User: The target is 6,7-dimethyl-8-ribityllumazine synthase from Poaceae, and the binder is a 64-residue minibinder.

Target: MAAAAPATTSSAAARPSSSSSSSRQSDAPLRAATVSFPYSPRPAALAAGARASRVSPVVVAAGGGHQRLMGSLTNTQGLRFGVVVARFNEIVTNLLLQGALETFERYSVKKENITVVSVPGSFEIPVAAQKLGKSGKFDAILCIGAVIRGDTTHYDAVANSAASGVLSAGLSAEIPCIFGVLTCDDMDQALNRAGGKAGNKGAEAALTAIEMASLFQHHLA

Starting design: GPDLRKMSEEELIRYFEGKSNEELRKYARRFIKAYRESGDEDDEDIKLILRVLSYIGRDREESQ

Predicted structure:
């Protein structure tokens, strides 16, 4: 019953290509969670007729001698997402959420496969994310919030707790939990990163959620 | 009614402080939509409106 043919499909990688990375950087979970990367969509069946052969592309960059696994941004219609959104700074988090939902739609994630859960603030995100992650109903959890430096001494504590908690939730639930919490110095900076001139952090996080969900479901499950 | 996009920050604060939470939510929905529809274009007047609405919302939450 072994699918030994899948092991030999690596030779087909000489023609079709795919790539994947499972490594994650982390000096400090909070710093990694606050860094915004421009995330290029990656952009995922040879249909050899009579032999019923299928090409399940594992995209392997030309050469290299090792297998590279990547999540797909095109094989997405079966992926299920939980979204935890904080209400604190609700105008900002609504903008982030709308960017994320637009991104799911653009990448063909079905609306019925998206569940949005609202929580009071970013401190409550991790417990909700862990609950959703352990439910078995989702392939990734996207966490959306906004923590803006004010005249409180608690900005760093909330931002650090949310980042560490989301990391822990994902590790505990063994599914991707994506940190889409915006941390900024002021409201103008937050609006710029919630759909203004600096892009949309929620949209960027949704792309990461799609790729990670796909990686887990298609390669690491 | 008034052209909110031509108001200064001080004028916006005065205007919105007189509104109920329900009215403020209606304004927020309207200008969130406008902000999303502007795309990457310069929309400093909409951003100012959203900034003022955000500060008033936070202030009322702390007072209640």
């Amino acid at each position: 019953m072994a699918a030994a043919a899948p092991a030999t499909t690596s030779s087909a990688a000489a023609r079709p290509s795919s790539s994947s990375s499972s490594s994650r950087q982390s000096d400090a979970p909070l710093r990694a969670a606050t860094v915004s990367f421009p995330y290029s969509p990656r952009p995922a069946a040879l249909a050899a007729g009579a032999r019923a052969s299928r090409v399940s592309p594992v995209v392997v960059a030309a050469g290299g001698g090792h297998q590279r696994l990547m999540g797909s941004l095109t094989n997405t219609q079966g992926l299920r997402f939980g979204v935890v959104v904080a209400r604190f700074n609700e105008i900002v988090t609504n903008l982030l959420l709308q960017g994320a939902l637009e991104t799911f739609e653009r990448y063909s994630v079905k609306k019925e496969n998206i569940t949005v859960v609202s929580v009071p603030g970013s401190f409550e995100i991790p417990v909700a994310a862990q609950k959703l992650g352990k439910s078995g109903k989702f392939d990734a959890i996207l966490c959306i919030g906004a923590v803006i430096r004010g005249d409180t001494t608690h900005y760093d504590a909330v931002a650090n707790s949310a980042a560490s908690g989301v990391l822990s939730a994902g590790l505990s639930a063994e599914i991707p939990c994506i940190f889409g919490v915006l941390t900024c110095d002021d409201m103008d900076q937050a609006l710029n990163r919630a759909g203004g001139k600096a892009g949309n952090k929620g949209a960027e996080a949704a792309l990461t959620a799609i790729e990670m969900a796909s990686l887990f479901q298609h390669h690491l499950a | 009614g008034p052209d909110l996009r031509k108001m200064s920050e001080e004028e916006l604060i005065r205007y919105f402080e007189g509104k109920s939470n329900e009215e403020l939510r209606k304004y927020a929905r309207r200008f969130i939509k406008a902000y999303r529809e502007s795309g990457d274009e310069d929309d400093e007047d909409i951003k100012l409106i959203l900034r003022v609405l955000s500060y008033i919302g936070r202030d009322r939450e702390e007072s209640q």

How does the binder sit?

Reply: All structures and effects here are computed, with no experimental confirmation. Target residues discussed are numbered 87 or higher; lower numbers are the binder's.

Binder helices 2 and 3 cover a hydrophobic patch formed by I91, L95, M187 and L191, using A28, I32, Y35, L50, S54 and Y55. At the edges, R36 forms a salt bridge with E102, while K47 and R51 pair with D188.

User: What happens with Y35→R, G39→T, D40→R and L50→M?

Reply: The predicted effect is neutral, so the start remains the running best. In a different pose, Y35's packing on L95 and L191 gives way to backbone hydrogen bonds from R35 and R40 to K197. M50 keeps L191 but loses I91.

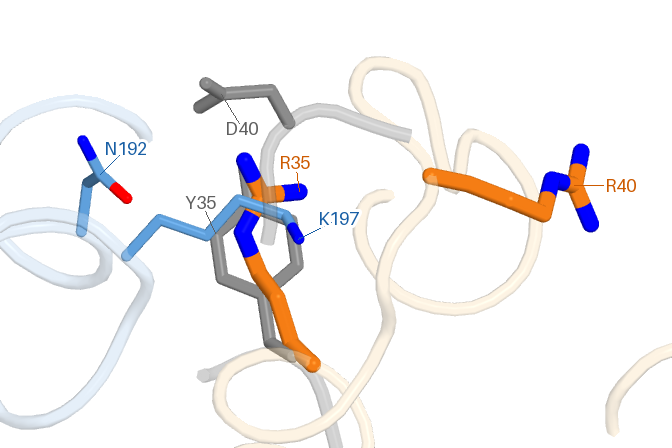
Y35→R and D40→R near N192 and K197, with old side chains gray, new ones orange and target residues blue. These views use one predicted model apiece and draw its polar contacts as dashes; the text goes by what most predictions agree on, which may be fewer bonds.

User: And Y35→F, D42→T, S54→A and Y55→F?

Reply: This candidate comes out far behind in the prediction, with no reliable placement. Phenylalanine lacks the hydroxyl that probably bonds Y35 to the L191 backbone, but the other substitutions also alter contacts, with K197 and M187.

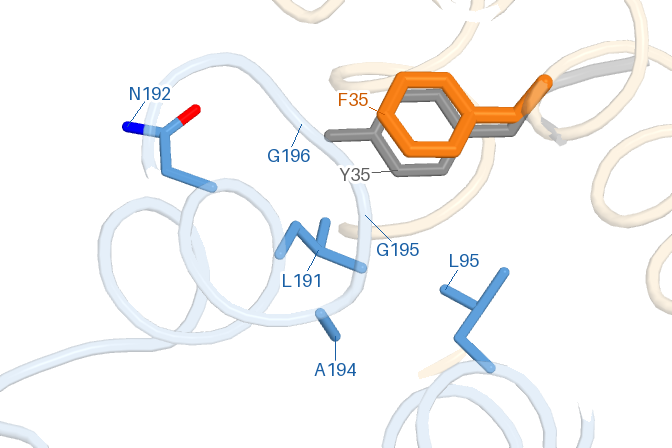
Y35→F on the earlier pose, near L95, L191 and G195.

User: What about R36→K, E41→Y, R51→H and L53→G?

Reply: The predicted effect is strongly negative, and the pose is uncertain. Histidine, mostly uncharged, is a poor replacement in R51's salt bridge to D188, and glycine may loosen helix 3.

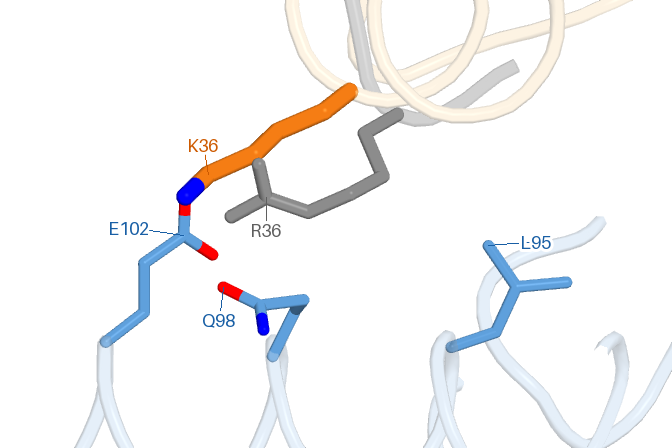
R36→K on the earlier pose, near L95, Q98 and E102.

User: How do D40→W, K47→V, S54→F and E61→Y fare?

Reply: They fall far behind in the prediction, without a dependable pose. Valine cannot reproduce K47's bonds to D188 and N192, and phenylalanine may be too bulky where S54 meets M187.

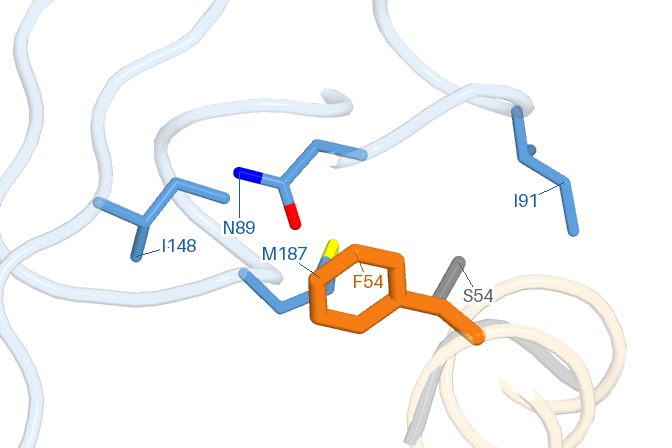
S54→F on the earlier pose, near I91 and M187.

User: And D40→G, R51→M, L53→F and E61→D?

Reply: The predicted effect is heavily negative, leaving the placement unresolved. Methionine removes the charge R51 offers D188, though that loss is not isolated here.

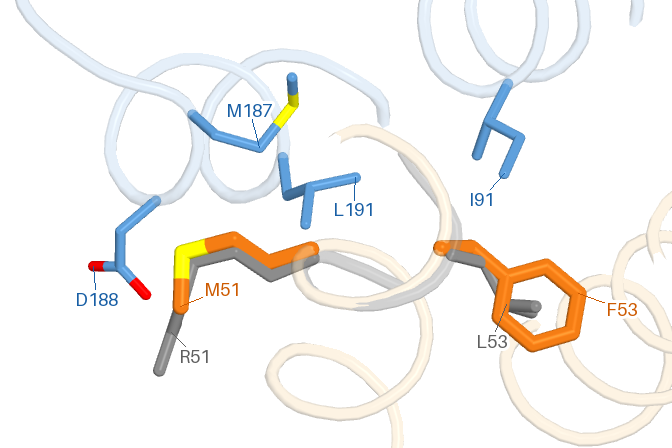
R51→M and L53→F on the earlier pose, near I91, M187 and D188.

User: What do I32→E, R36→P, D40→S and L53→V do?

Reply: They come out far behind in the prediction, and no clear pose emerges. Glutamate puts a charge where I32 rests against I91 and L95, while proline removes the E102 salt bridge and may disrupt helix 2.

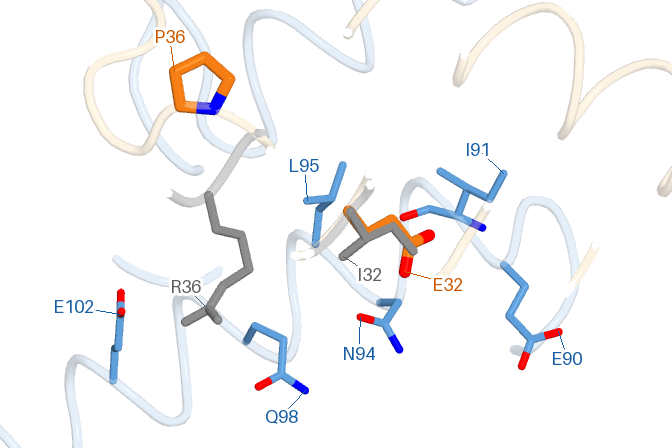
I32→E and R36→P on the earlier pose, near I91, L95 and E102.

User: What about D40→P, L50→V, R51→D and E61→V?

Reply: The prediction is roughly level, so the start stays. The binder docks differently: D51 leaves the interface, V50 only grazes I91, and position 61 moves from beside F88 onto N94, L97 and Q98. That new packing may offset the losses.

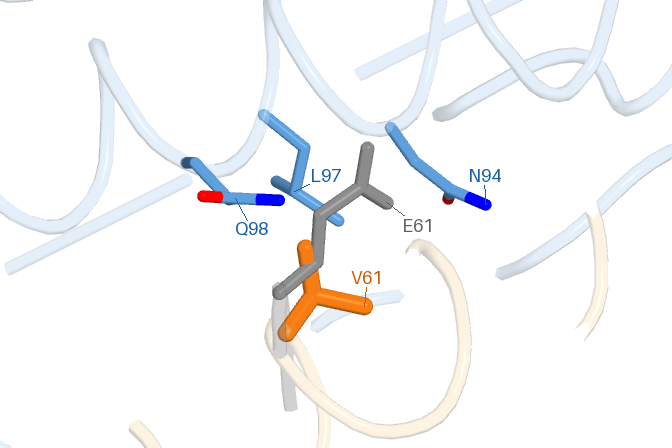
E61→V near N94, L97 and Q98, with the old binder laid onto the new pose.

User: And L53→D with E61→R?

Reply: The predicted effect is strongly negative, with no trustworthy pose. The original residues only brush I91 and F88, so lost contacts explain little. A charge beside hydrophobic I91 may be costly.

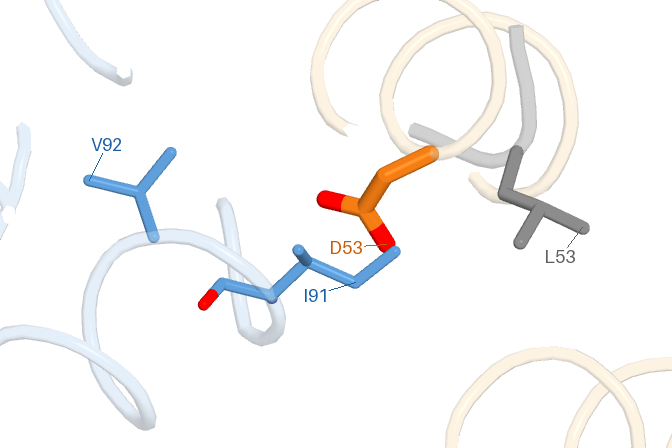
L53→D on the earlier pose, near I91 and V92.

User: How about L50→Y with E61→Y?

Reply: The pair lands far behind in the prediction and finds no settled position. L50 fits against I91 and L191, where a tyrosine ring may lack room, although Y61 could also contribute.

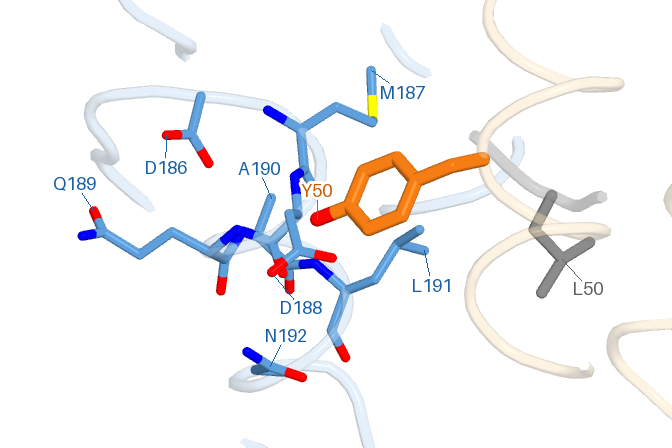
L50→Y on the earlier pose, near M187, D188 and L191.

User: What happens with S54→A and G57→S?

Reply: The predicted effect is strongly positive, making this the running best. A54 keeps M187 and adds I91, and S57 packs on I91 where glycine had no steady contact. The pose shifts: I32 leaves I91 and N94, and Y35 leaves L95, while R25 pairs with E90 and R29 bonds to N94.

Small side chains plausibly let helix 3 sit snugly. Neither substitution earns sole credit, and A54 also appears in an earlier candidate that falls far behind.

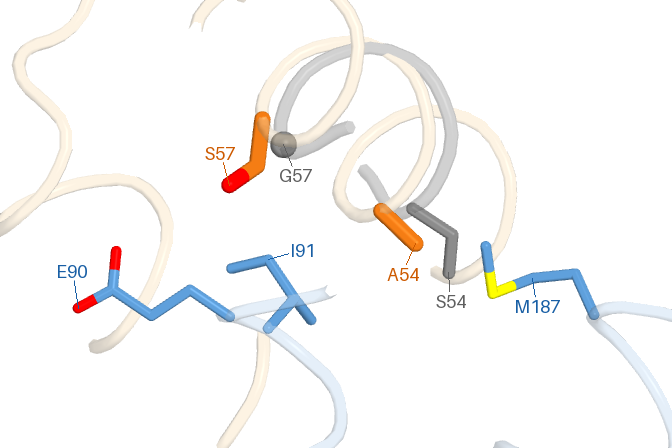
S54→A and G57→S near E90, I91 and M187, with the old binder laid onto the new pose.

User: On that design, what about R25→H, R36→Y, R51→G and E61→M?

Reply: This candidate comes out far behind in the prediction, with no reliable pose. It replaces the arginines that pair with E90 and D188 and bond to the G195 backbone. Their combined loss may be too much.

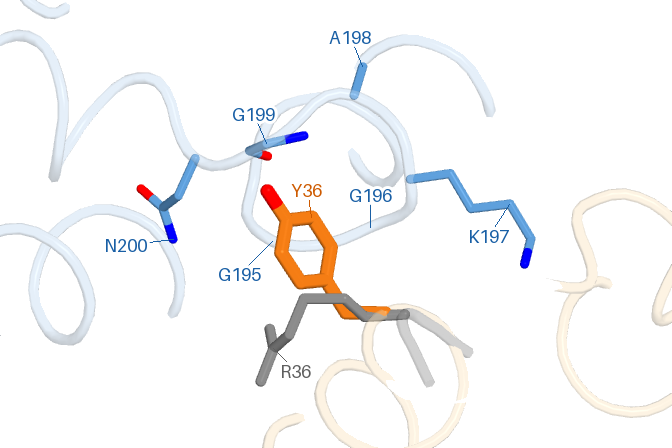
R36→Y on the earlier pose, near G195, G196 and K197.

User: And R58→I with E61→Q?

Reply: The predicted effect is about neutral, and neither is kept. I58 still packs on F88 but loses R58's salt bridge to D151 and hydrogen bond to N89. Q61 bonds to the R87 and N89 backbone and removes a negative charge near E90, so the changes may cancel.

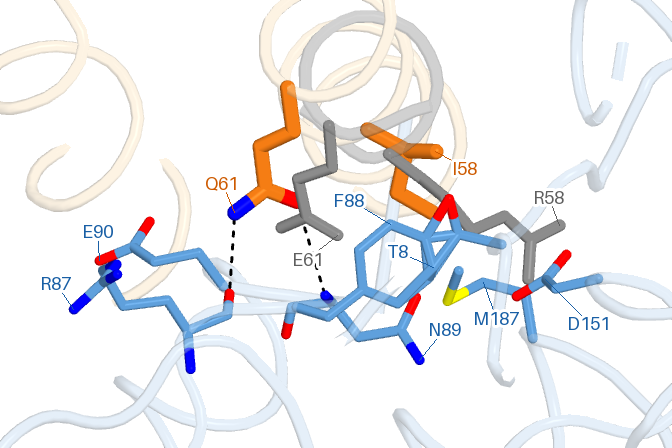
R58→I and E61→Q near R87, F88, N89, E90 and D151.

User: What do Y55→V and E61→G do?

Reply: They come out behind in the prediction. Valine no longer reaches M187, glycine gives up E61's contacts with F88, N89 and E90, and R58 loses its bond to N89. Helix 3 seems to lose grip.

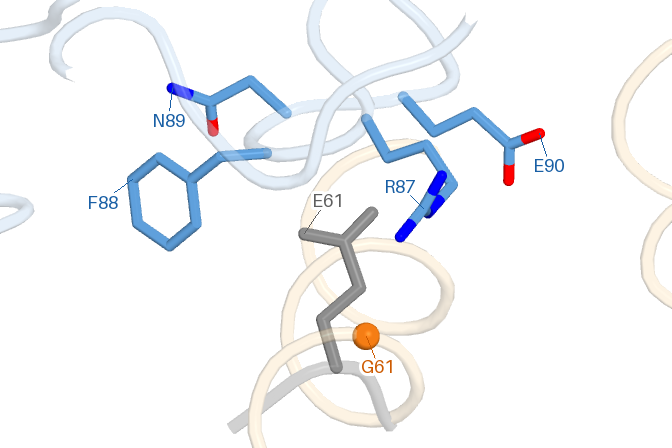
E61→G near R87, F88, N89 and E90.

User: How about L53→M with A54→V?

Reply: The prediction is essentially unchanged, so neither carries forward. M53 skims I91 as leucine does, while V54 adds V92 to its packing. K47 gains a salt bridge to D188, but A28 loses I91 and R29 loses N94. Valine appears tolerated.

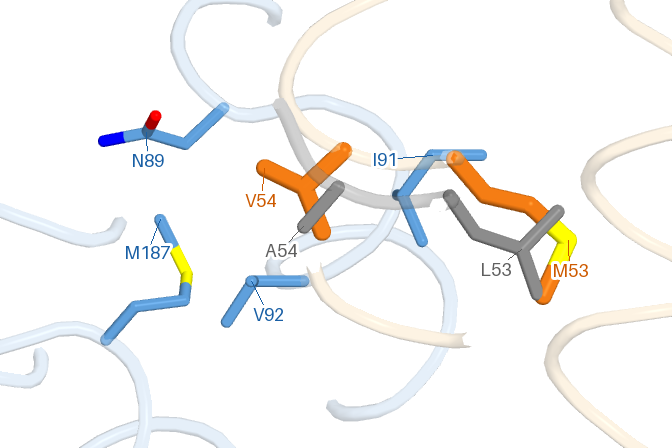
L53→M and A54→V near I91, V92 and M187.

User: And Y55→W with E61→R?

Reply: Here the predicted effect is negative. Despite its size, tryptophan loses tyrosine's contact with M187. R61 drops the backbone bonds to N89 and E90 and lies near R87, where like charges probably repel.

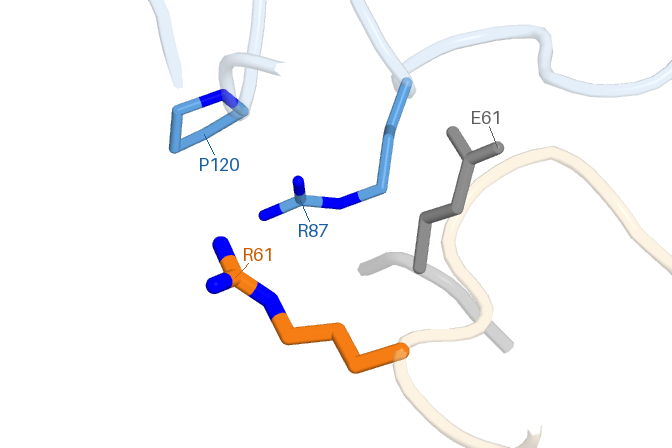
E61→R near R87 and P120, with the old binder laid onto the new pose.

User: What about R25→F, K26→E, R29→Q and E61→Q?

Reply: This candidate comes out ahead in the prediction and becomes the running best. F25 trades the E90 salt bridge for packing on I91, N94 and L95, plausibly covering more hydrophobic surface. Position 29 switches its hydrogen bond from N94 to Q98, and E26 makes no steady contact. Q61 bonds to the R87 and N89 backbone without repelling E90. The gain belongs to the group.

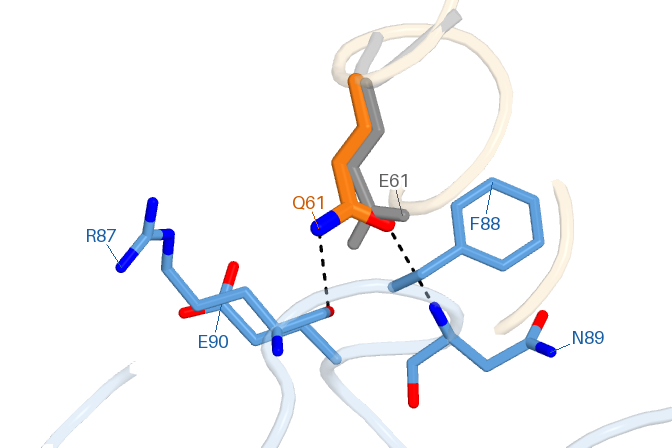
E61→Q near R87, F88, N89 and E90.

User: From there, what do Y35→W and Q61→G do?

Reply: The predicted effect is neutral, leaving the running best in place. In a shifted pose, W35 keeps its packing on G196 and K197 and adds L191 and N192, while D43 pairs with K197. These gains may balance the backbone bonds that glycine gives up.

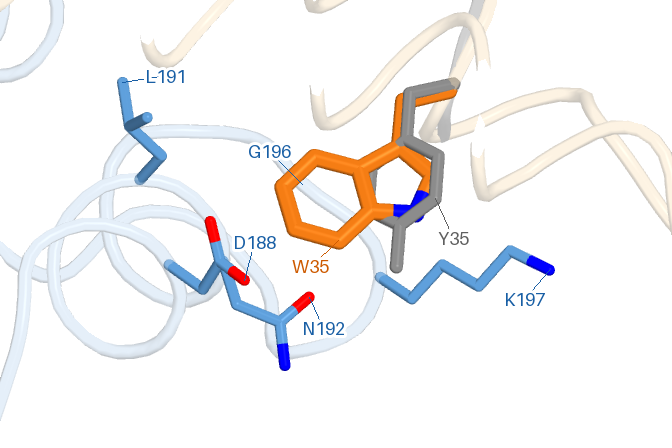
Y35→W near L191, N192, G196 and K197, with the old binder laid onto the new pose.

User: And F25→T with S57→D?

Reply: They come out behind in the prediction. T25 bonds to N94 but loses the ring's packing on I91 and L95. D57 bonds to the E90 backbone yet brings a like charge close, and A28 and A54 both lose I91. Reduced hydrophobic cover and repulsion could each contribute.

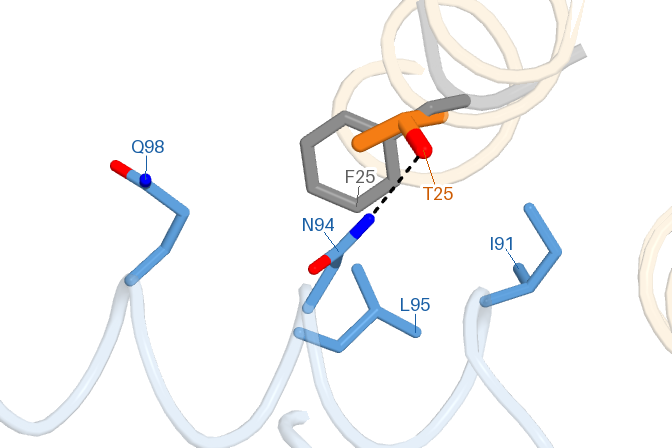
F25→T near I91, N94, L95 and Q98.

User: Which design is best overall?

Reply: It carries R25→F, K26→E, R29→Q, S54→A, G57→S and E61→Q, and comes out far ahead of the start in the prediction, with a confidently modelled interface.

Final design: GPDLRKMSEEELIRYFEGKSNEELFEYAQRFIKAYRESGDEDDEDIKLILRVLAYISRDRQESQ

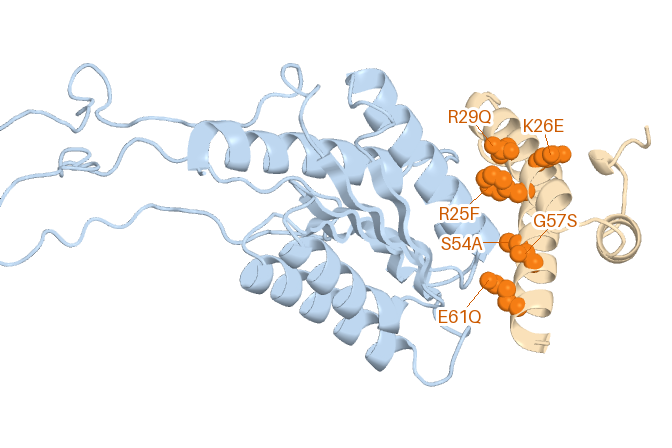
The final complex, target pale blue and binder pale orange, with side chains that differ from the start as orange spheres.

User: What does this target want from a binder?

Reply: The predictions favor hydrophobic cover over I91, L95, M187 and L191, supplied by F25, A28, I32, L50 and Y55, with small side chains at 54 and 57 against I91. An aromatic residue at 35 suits G196 and K197. Around the rim, they favor arginines at 51 and 58 for D188 and D151, R36 for the G195 backbone, and neutral glutamines at 29 and 61 for Q98 and the R87 and N89 backbone. Positions 35, 58 and 61 show some flexibility.

They disfavor charges against the hydrophobic patch, like charges near E90 or R87, bulky rings at 50 or 54, replacing Y55, and proline or glycine in the middle of the contacting helices. Because every candidate combines substitutions, these preferences remain inferences.